The target, a DUF4332 domain-containing protein from Verrucomicrobiaceae, presented a largely helical site where acidic and basic side chains lay among a few hydrophobic ones. A nanobody binding there had to cover the nonpolar surface without burying unpaired charges. All structures and outcomes below came from computational prediction and may not reflect real binding.

Target sequence: MQTESLHHIPGITRSQAGLLEASGVKSTEDLAKNHPEKLLRWMTEVNADQRIVRRLPDLNQVAQWINEARSLQPA

Starting nanobody: QVQLVESGGGLVQAGGSLRLSCAASGFTSRIRIAHWYRQAPGKEREWVAAILGRTGFTHYADSVKGRFTISRDNAKNTVYLQMNSLKPEDTAVYYCNVSLLLSGGSYSSYWGQGTQVTVSA

A model of the two together, with the target as the first chain:
Amino acid sequence: MQTESLHHIPGITRSQAGLLEASGVKSTEDLAKNHPEKLLRWMTEVNADQRIVRRLPDLNQVAQWINEARSLQPA
Amino acid sequence: QVQLVESGGGLVQAGGSLRLSCAASGFTSRIRIAHWYRQAPGKEREWVAAILGRTGFTHYADSVKGRFTISRDNAKNTVYLQMNSLKPEDTAVYYCNVSLLLSGGSYSSYWGQGTQVTVSA
């Protein structure tokens, strides 16, 4: 699968990558298609249900991850 | 052995409806989250919808919200995608993906083979 492609995004911990995957974000292409507030709200529900991380990322972190993912996509 | 089999695809006119099924076998517990994805020819795979295994909370891509409904039947280990008001842009192979918690505490996901949905103008 494309778990390794999330490793190209600086600052994503292993547990945060697991939360992203559980949320349906399995690659930088998936991540790039998201909006920060909507994704964080969904990840909050996923984590409340699955308890993957002890602390959710904040909105700024998610926004930075998405911006980096978008910069990795071909033009 | 875990197997997921999608069914319910076909050819339908724009504005029509289809109901996809994803039948899971080889396990009867520990489904954490089920997803639907789709992939149109020449395009990257796109996430469509998800349903949480414990609470039943659902989430949808903006492109399908209000038209598609994900659901599950725990007695049959089956996940459904009800697709209404279909558009030609919905044409794709649809895949289900289920996430399981393995006994070692790691997570794994499994994919079905896909079912073709074609929406004619």

Residues were numbered sequentially along each chain. Substitutions were always in the binder, and each trial was compared with the parent, the best design up to that point.

## Trial 1

The substitutions were A to V at position 50, L to M at 52, T to G at 55 and N to T at 97. In CDR2, A50 and L52 had rested against target W42, and T55's backbone had hydrogen-bonded to target D49. N97, in CDR3, had grazed target K26. The variant was predicted to bind far worse. It had no reliable placement, and no single substitution could be blamed.

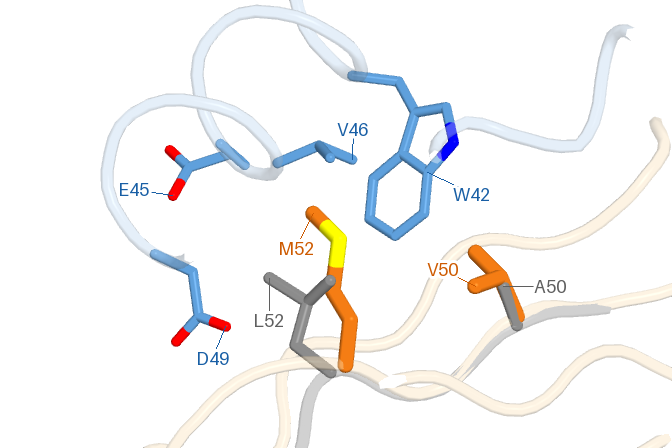
Substitutions at 52 and 50 overlaid near target W42, E45, V46 and D49, with old side chains gray, new ones orange and target residues blue. These views use one predicted model apiece and draw its polar contacts as dashes; a bond that most other predictions lack is treated as absent in the text.

## Trial 2

This trial changed I to T at position 33, A to G at 50, R to L at 54 and F to W at 57. I33, in CDR1, had contacted target A22 and Q50, A50 and F57 had met target W42, and R54 had hydrogen-bonded to target D49's backbone. Modelling suggested much poorer binding. The binding mode was uncertain, perhaps because packing and hydrogen bonding were disturbed together.

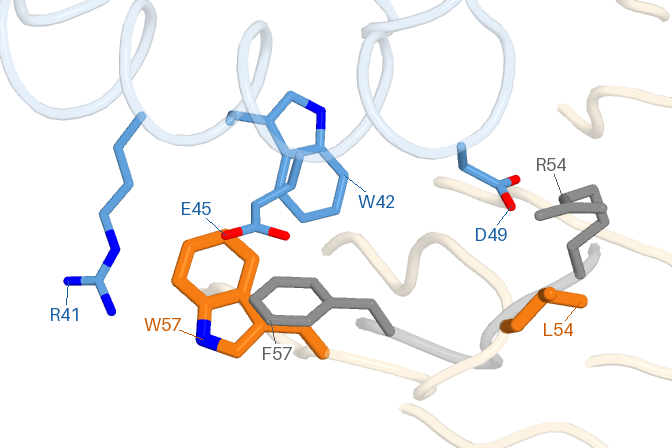
Substitutions at 57 and 54 near target R41, W42, E45 and D49.

## Trial 3

N to K at position 97 replaced a residue at the edge of target K26. The target was expected to find this variant a much looser partner. No dependable complex emerged; a longer, positive side chain may have been hard to accommodate beside another lysine.

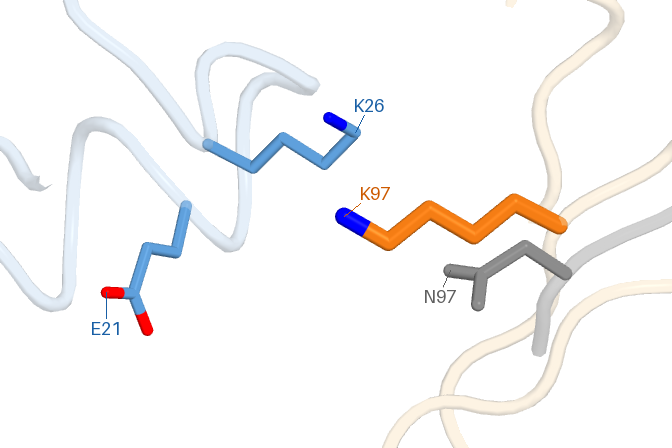
Lysine at 97 near target E21 and K26.

## Trial 4

The substitutions were R to G at position 54, F to I at 57, T to Y at 58 and S to R at 109. R54 had bonded to target D49 and F57 had covered target W42 and E45, while T58 and S109 were peripheral. Together they made predicted binding far weaker. The placement was unreliable, and losing the aromatic ring at 57 was one of several possible causes.

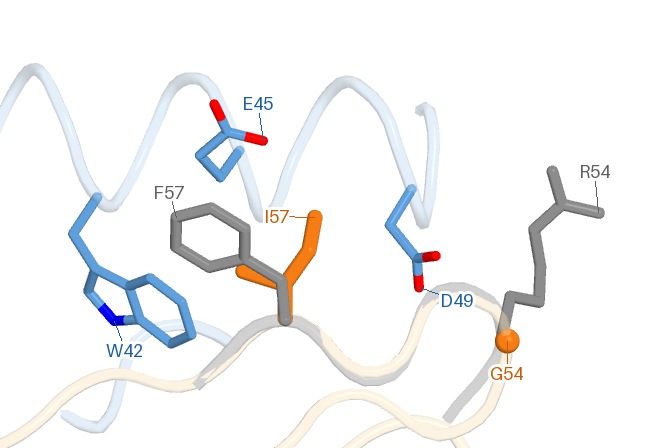
Substitutions at 57 and 54 overlaid near target W42, E45 and D49.

## Trial 5

This trial changed R to H at position 32, L to N at 52, R to N at 54 and F to R at 57. R32 had engaged target Q50 and R54 target D49, while L52 and F57 had flanked target W42. Predicted engagement was sharply reduced. The complex was poorly defined, plausibly because polar groups had replaced hydrophobic cover.

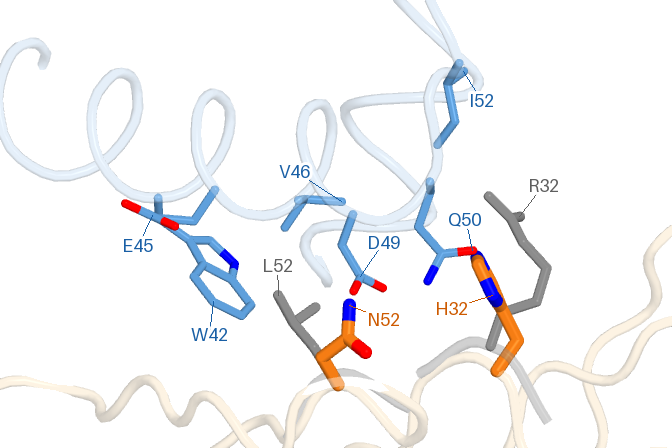
Substitutions at 52 and 32 overlaid near target W42, D49 and Q50.

## Trial 6

I to W at position 33 enlarged a side chain lying against target A22 and Q50. The variant bound far worse in the prediction. It found no convincing position, suggesting that this space did not suit an indole ring.

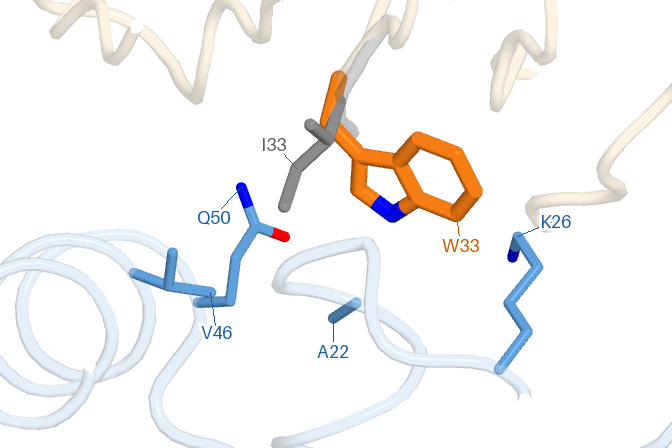
Tryptophan at 33 overlaid near target A22, V46 and Q50.

## Trial 7

G to S at position 105 altered a CDR3 residue with no persistent target contact. Modelling suggested better binding, and the variant became the parent. The serine also made no lasting contact, but binder R54's backbone gained a hydrogen bond to target D49. Serine, being less flexible than glycine, may have acted indirectly through loop shape.

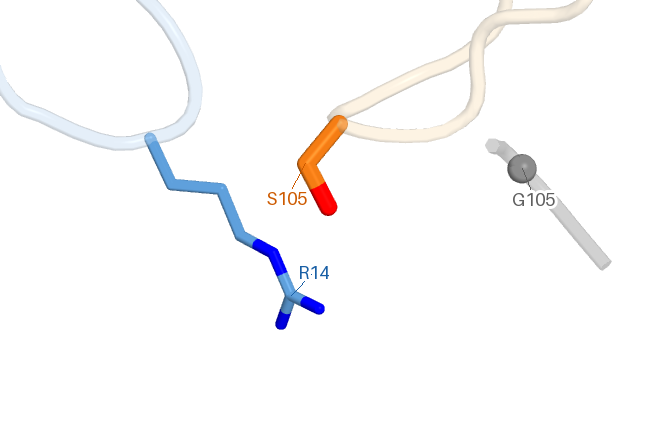
Serine at 105 near target R14, with the earlier binder overlaid.

## Trial 8

I to L at position 33 moved the branch point of the side chain touching target A22 and Q50. A much looser partnership was predicted. Leucine kept only the A22 contact, and binder R54 approached the like-charged target R51. Since even an isomer fared badly, isoleucine's shape probably mattered.

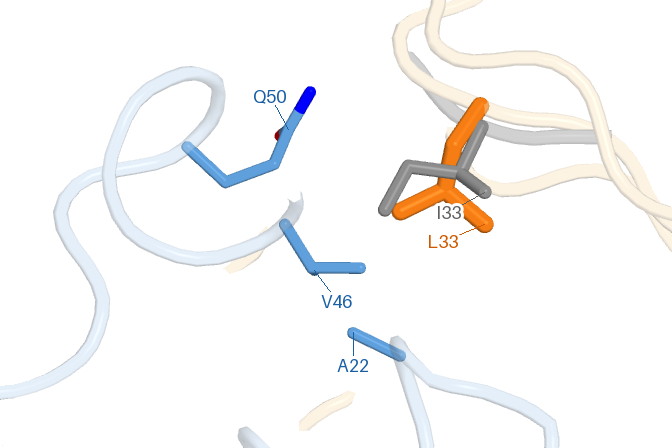
Leucine at 33 near target A22, V46 and Q50.

## Trial 9

L to D at position 52 replaced a side chain nestled among target W42, E45, V46 and D49. This made computed binding far weaker. No credible complex formed, probably because leucine's close hydrophobic fit was lost and a carboxylate now faced acidic neighbours.

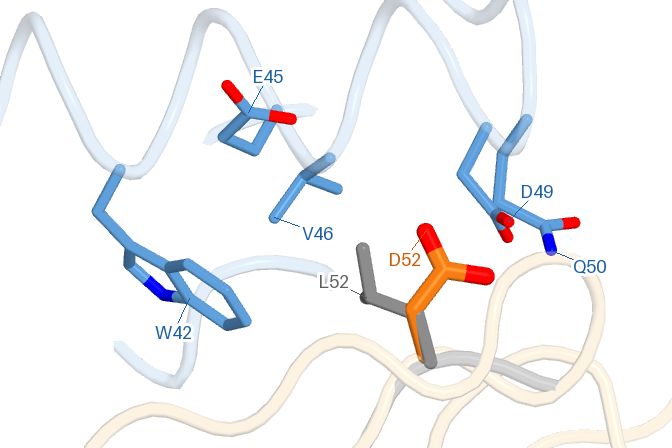
Aspartate at 52 overlaid near target W42, E45, V46 and D49.

## Trial 10

G to L at position 53 added bulk where CDR2 had brushed target D49. Predicted engagement improved, and the substitution was carried forward. The leucine had no persistent target contact, and the backbone hydrogen bonds from binder R32 and R54 disappeared. The contacts did not explain the gain.

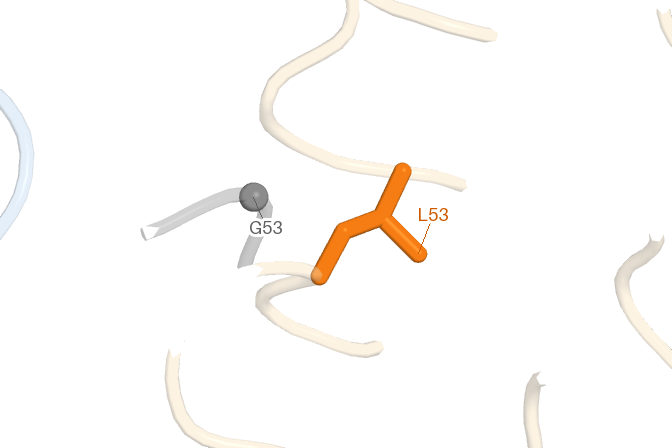
Leucine at 53, with no target residue close enough to draw.

## Trial 11

The substitutions were I to L at position 33, T to P at 55, N to Q at 97 and L to I at 101. I33 had rested on target A22; the others had grazed target D49, K26 and Q50, respectively. The variant was predicted to bind far worse. L33 reached target W42 while binder F57 lost it, and target D49's salt bridge passed from binder R54 to R32. The leucine, already unfavorable alone, was a likely contributor.

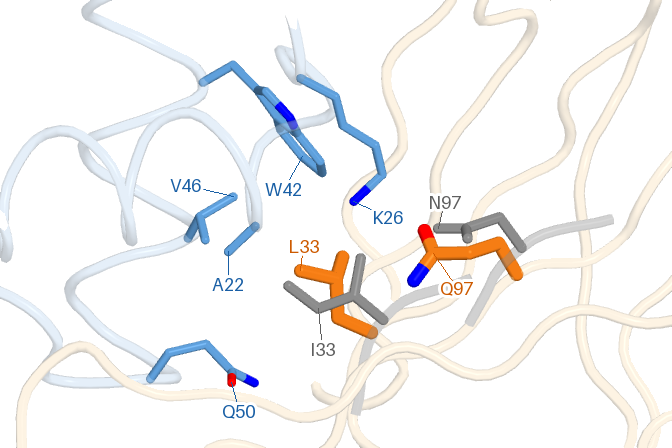
Substitutions at 33 and 97 near target A22, K26 and W42.

## Trial 12

A to V at position 34 changed a CDR1 residue without regular target contact. Modelling suggested essentially unchanged binding, so the parent stayed. Valine made no steady contact either. Binder S99 and Y107 gained hydrogen bonds to target K26 and G18, perhaps offset by packing lost at binder L52 and Y107.

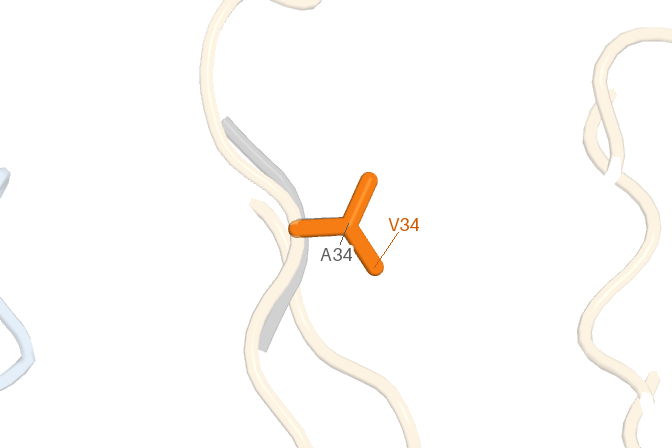
Valine at 34, with no target residue close enough to draw.

## Trial 13

This trial changed T to S at position 55, L to R at 101, S to G at 105 and S to A at 108. The first three had lightly touched target D49, Q50 and I52, respectively, and S108 had no steady partner. The variant was expected to be about as tight a partner and was not kept. R101 only skimmed target Q50 and R51. Reverting position 105 carried no evident net cost in this combination.

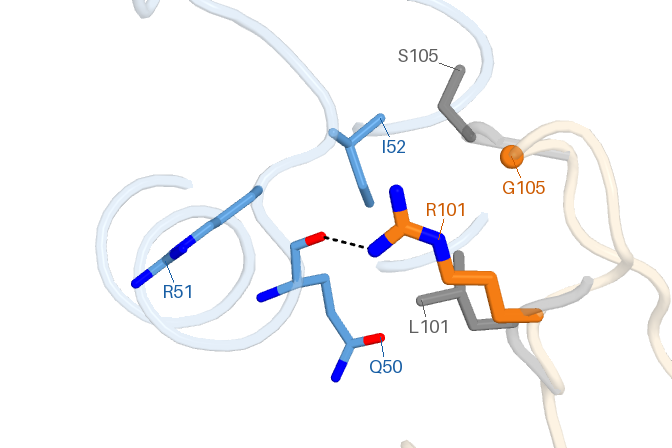
Substitutions at 101 and 105 near target Q50, R51 and I52.

## Trial 14

The substitutions were R to Y at position 32, H to V at 35, L to A at 52 and S to W at 99. R32 had met target Q50, H35 had hydrogen-bonded to target A22's backbone, L52 had lain against target W42, and S99 had grazed A22. They made predicted binding far weaker. The placement was unreliable, plausibly because valine could not supply histidine's hydrogen bond and alanine could not fill leucine's space.

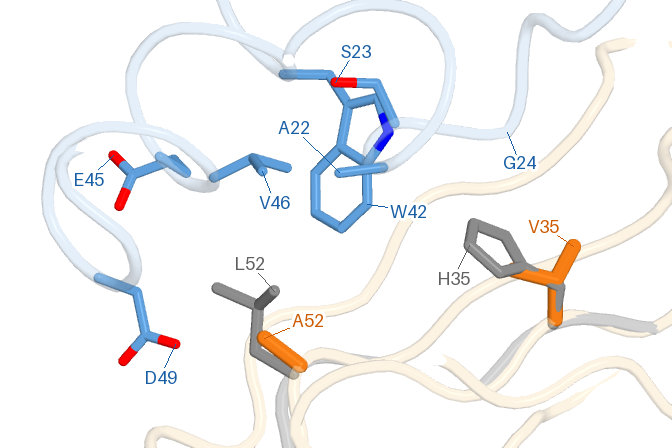
Substitutions at 52 and 35 overlaid near target A22, S23, W42 and V46.

## Trial 15

S to W at position 99, tested alone, enlarged the residue grazing target A22. Predicted engagement was comparable to that of the parent, which was retained. The indole spread over target E21, A22 and I52, but binder Y107 lost A22, so one contact may simply have replaced another.

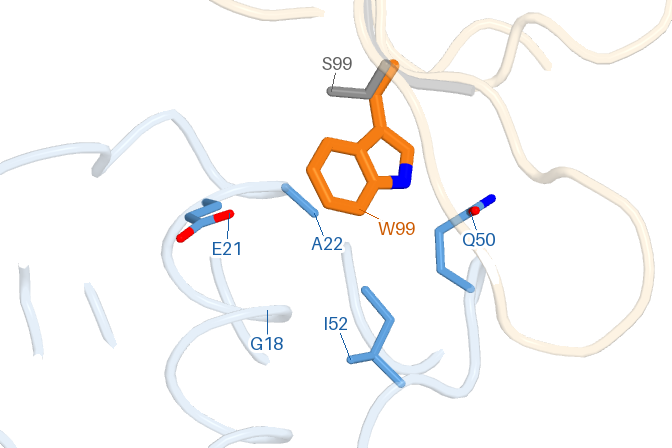
Tryptophan at 99 near target E21, A22 and I52.

## Trial 16

This trial changed R to H at position 32, L to R at 52, N to D at 97 and Y to L at 107. These residues had touched target Q50, the W42 patch, K26 and A22, respectively. The variant bound far worse in the model. It lacked a well-defined placement, although both new charges had potential opposite partners nearby. Lost hydrophobic fit at 52 was again a possible cause.

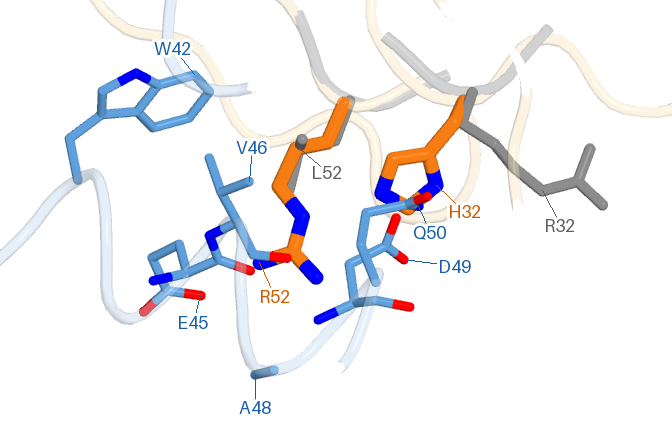
Substitutions at 52 and 32 overlaid near target W42, E45, D49 and Q50.

## Trial 17

The substitutions were T to S at position 55, S to W at 99, L to N at 101 and S to G at 108. The first three had brushed target D49, A22 and Q50, respectively, while S108 lacked steady contact. Modelling suggested better binding, and all four entered the parent. W99 lay against target A22, Q50 and I52, N101 hydrogen-bonded to Q50, and binder R54 bonded to target D49's backbone. Tryptophan alone had been neutral, so the amide pairing may have helped, although its effect was not isolated.

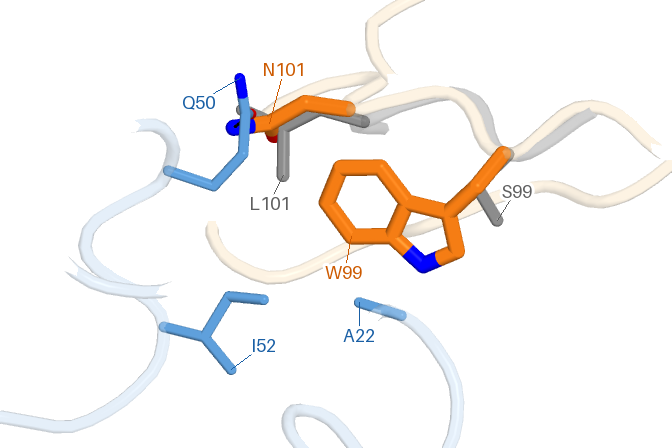
Substitutions at 99 and 101 near target A22, Q50 and I52.

## Trial 18

R to L at position 32 replaced a side chain resting on target Q50. A looser partnership was predicted, and the parent stayed. Leucine still touched Q50, but binder N101's hydrogen bond to it vanished, suggesting that arginine had supported that pairing.

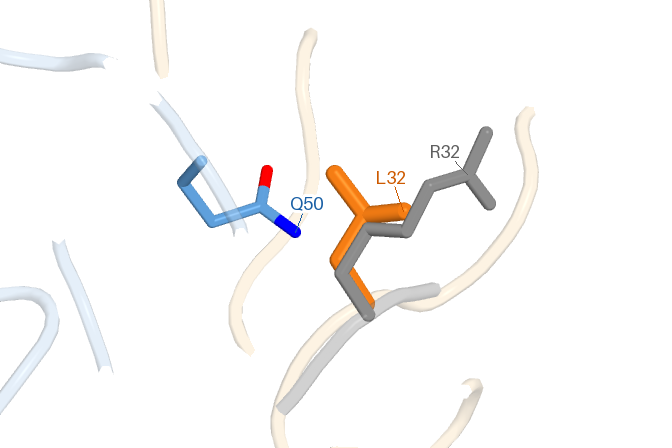
Leucine at 32 near target Q50.

## The resulting design

The best design came from trial 17. It carried L53, S55, W99, N101, S105 and G108, had a confidently modelled interface, and was predicted to bind far better than the starting nanobody.

Final sequence: QVQLVESGGGLVQAGGSLRLSCAASGFTSRIRIAHWYRQAPGKEREWVAAILLRSGFTHYADSVKGRFTISRDNAKNTVYLQMNSLKPEDTAVYYCNVWLNLSGSSYGSYWGQGTQVTVSA

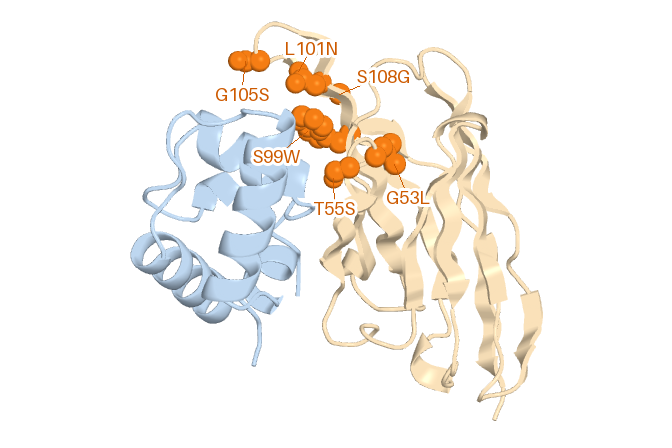
The final complex, with the target pale blue, the binder pale orange and substituted side chains as orange spheres.

## What the predictions favored

The predictions favored hydrophobic cover for target W42, supplied by binder A50, L52 and F57, and isoleucine at 33 against target A22. Around this core, the best design kept H35 and Y37 hydrogen-bonding to the target backbone, and R54 and D62 pairing with target D49 and K38. These polar roles were never tested singly. Target Q50 was best served by arginine at 32 together with an amide at 101 and an aromatic ring at 99. Replacing glycine at 53 and 105 also helped predicted binding, apparently indirectly.

The clearest substitutions to avoid were aspartate at 52, leucine or tryptophan at 33, lysine at 97 and, less severely, leucine at 32. Every variant altering position 33, 52, 57 or 97 was predicted to bind far worse, although most carried other substitutions too.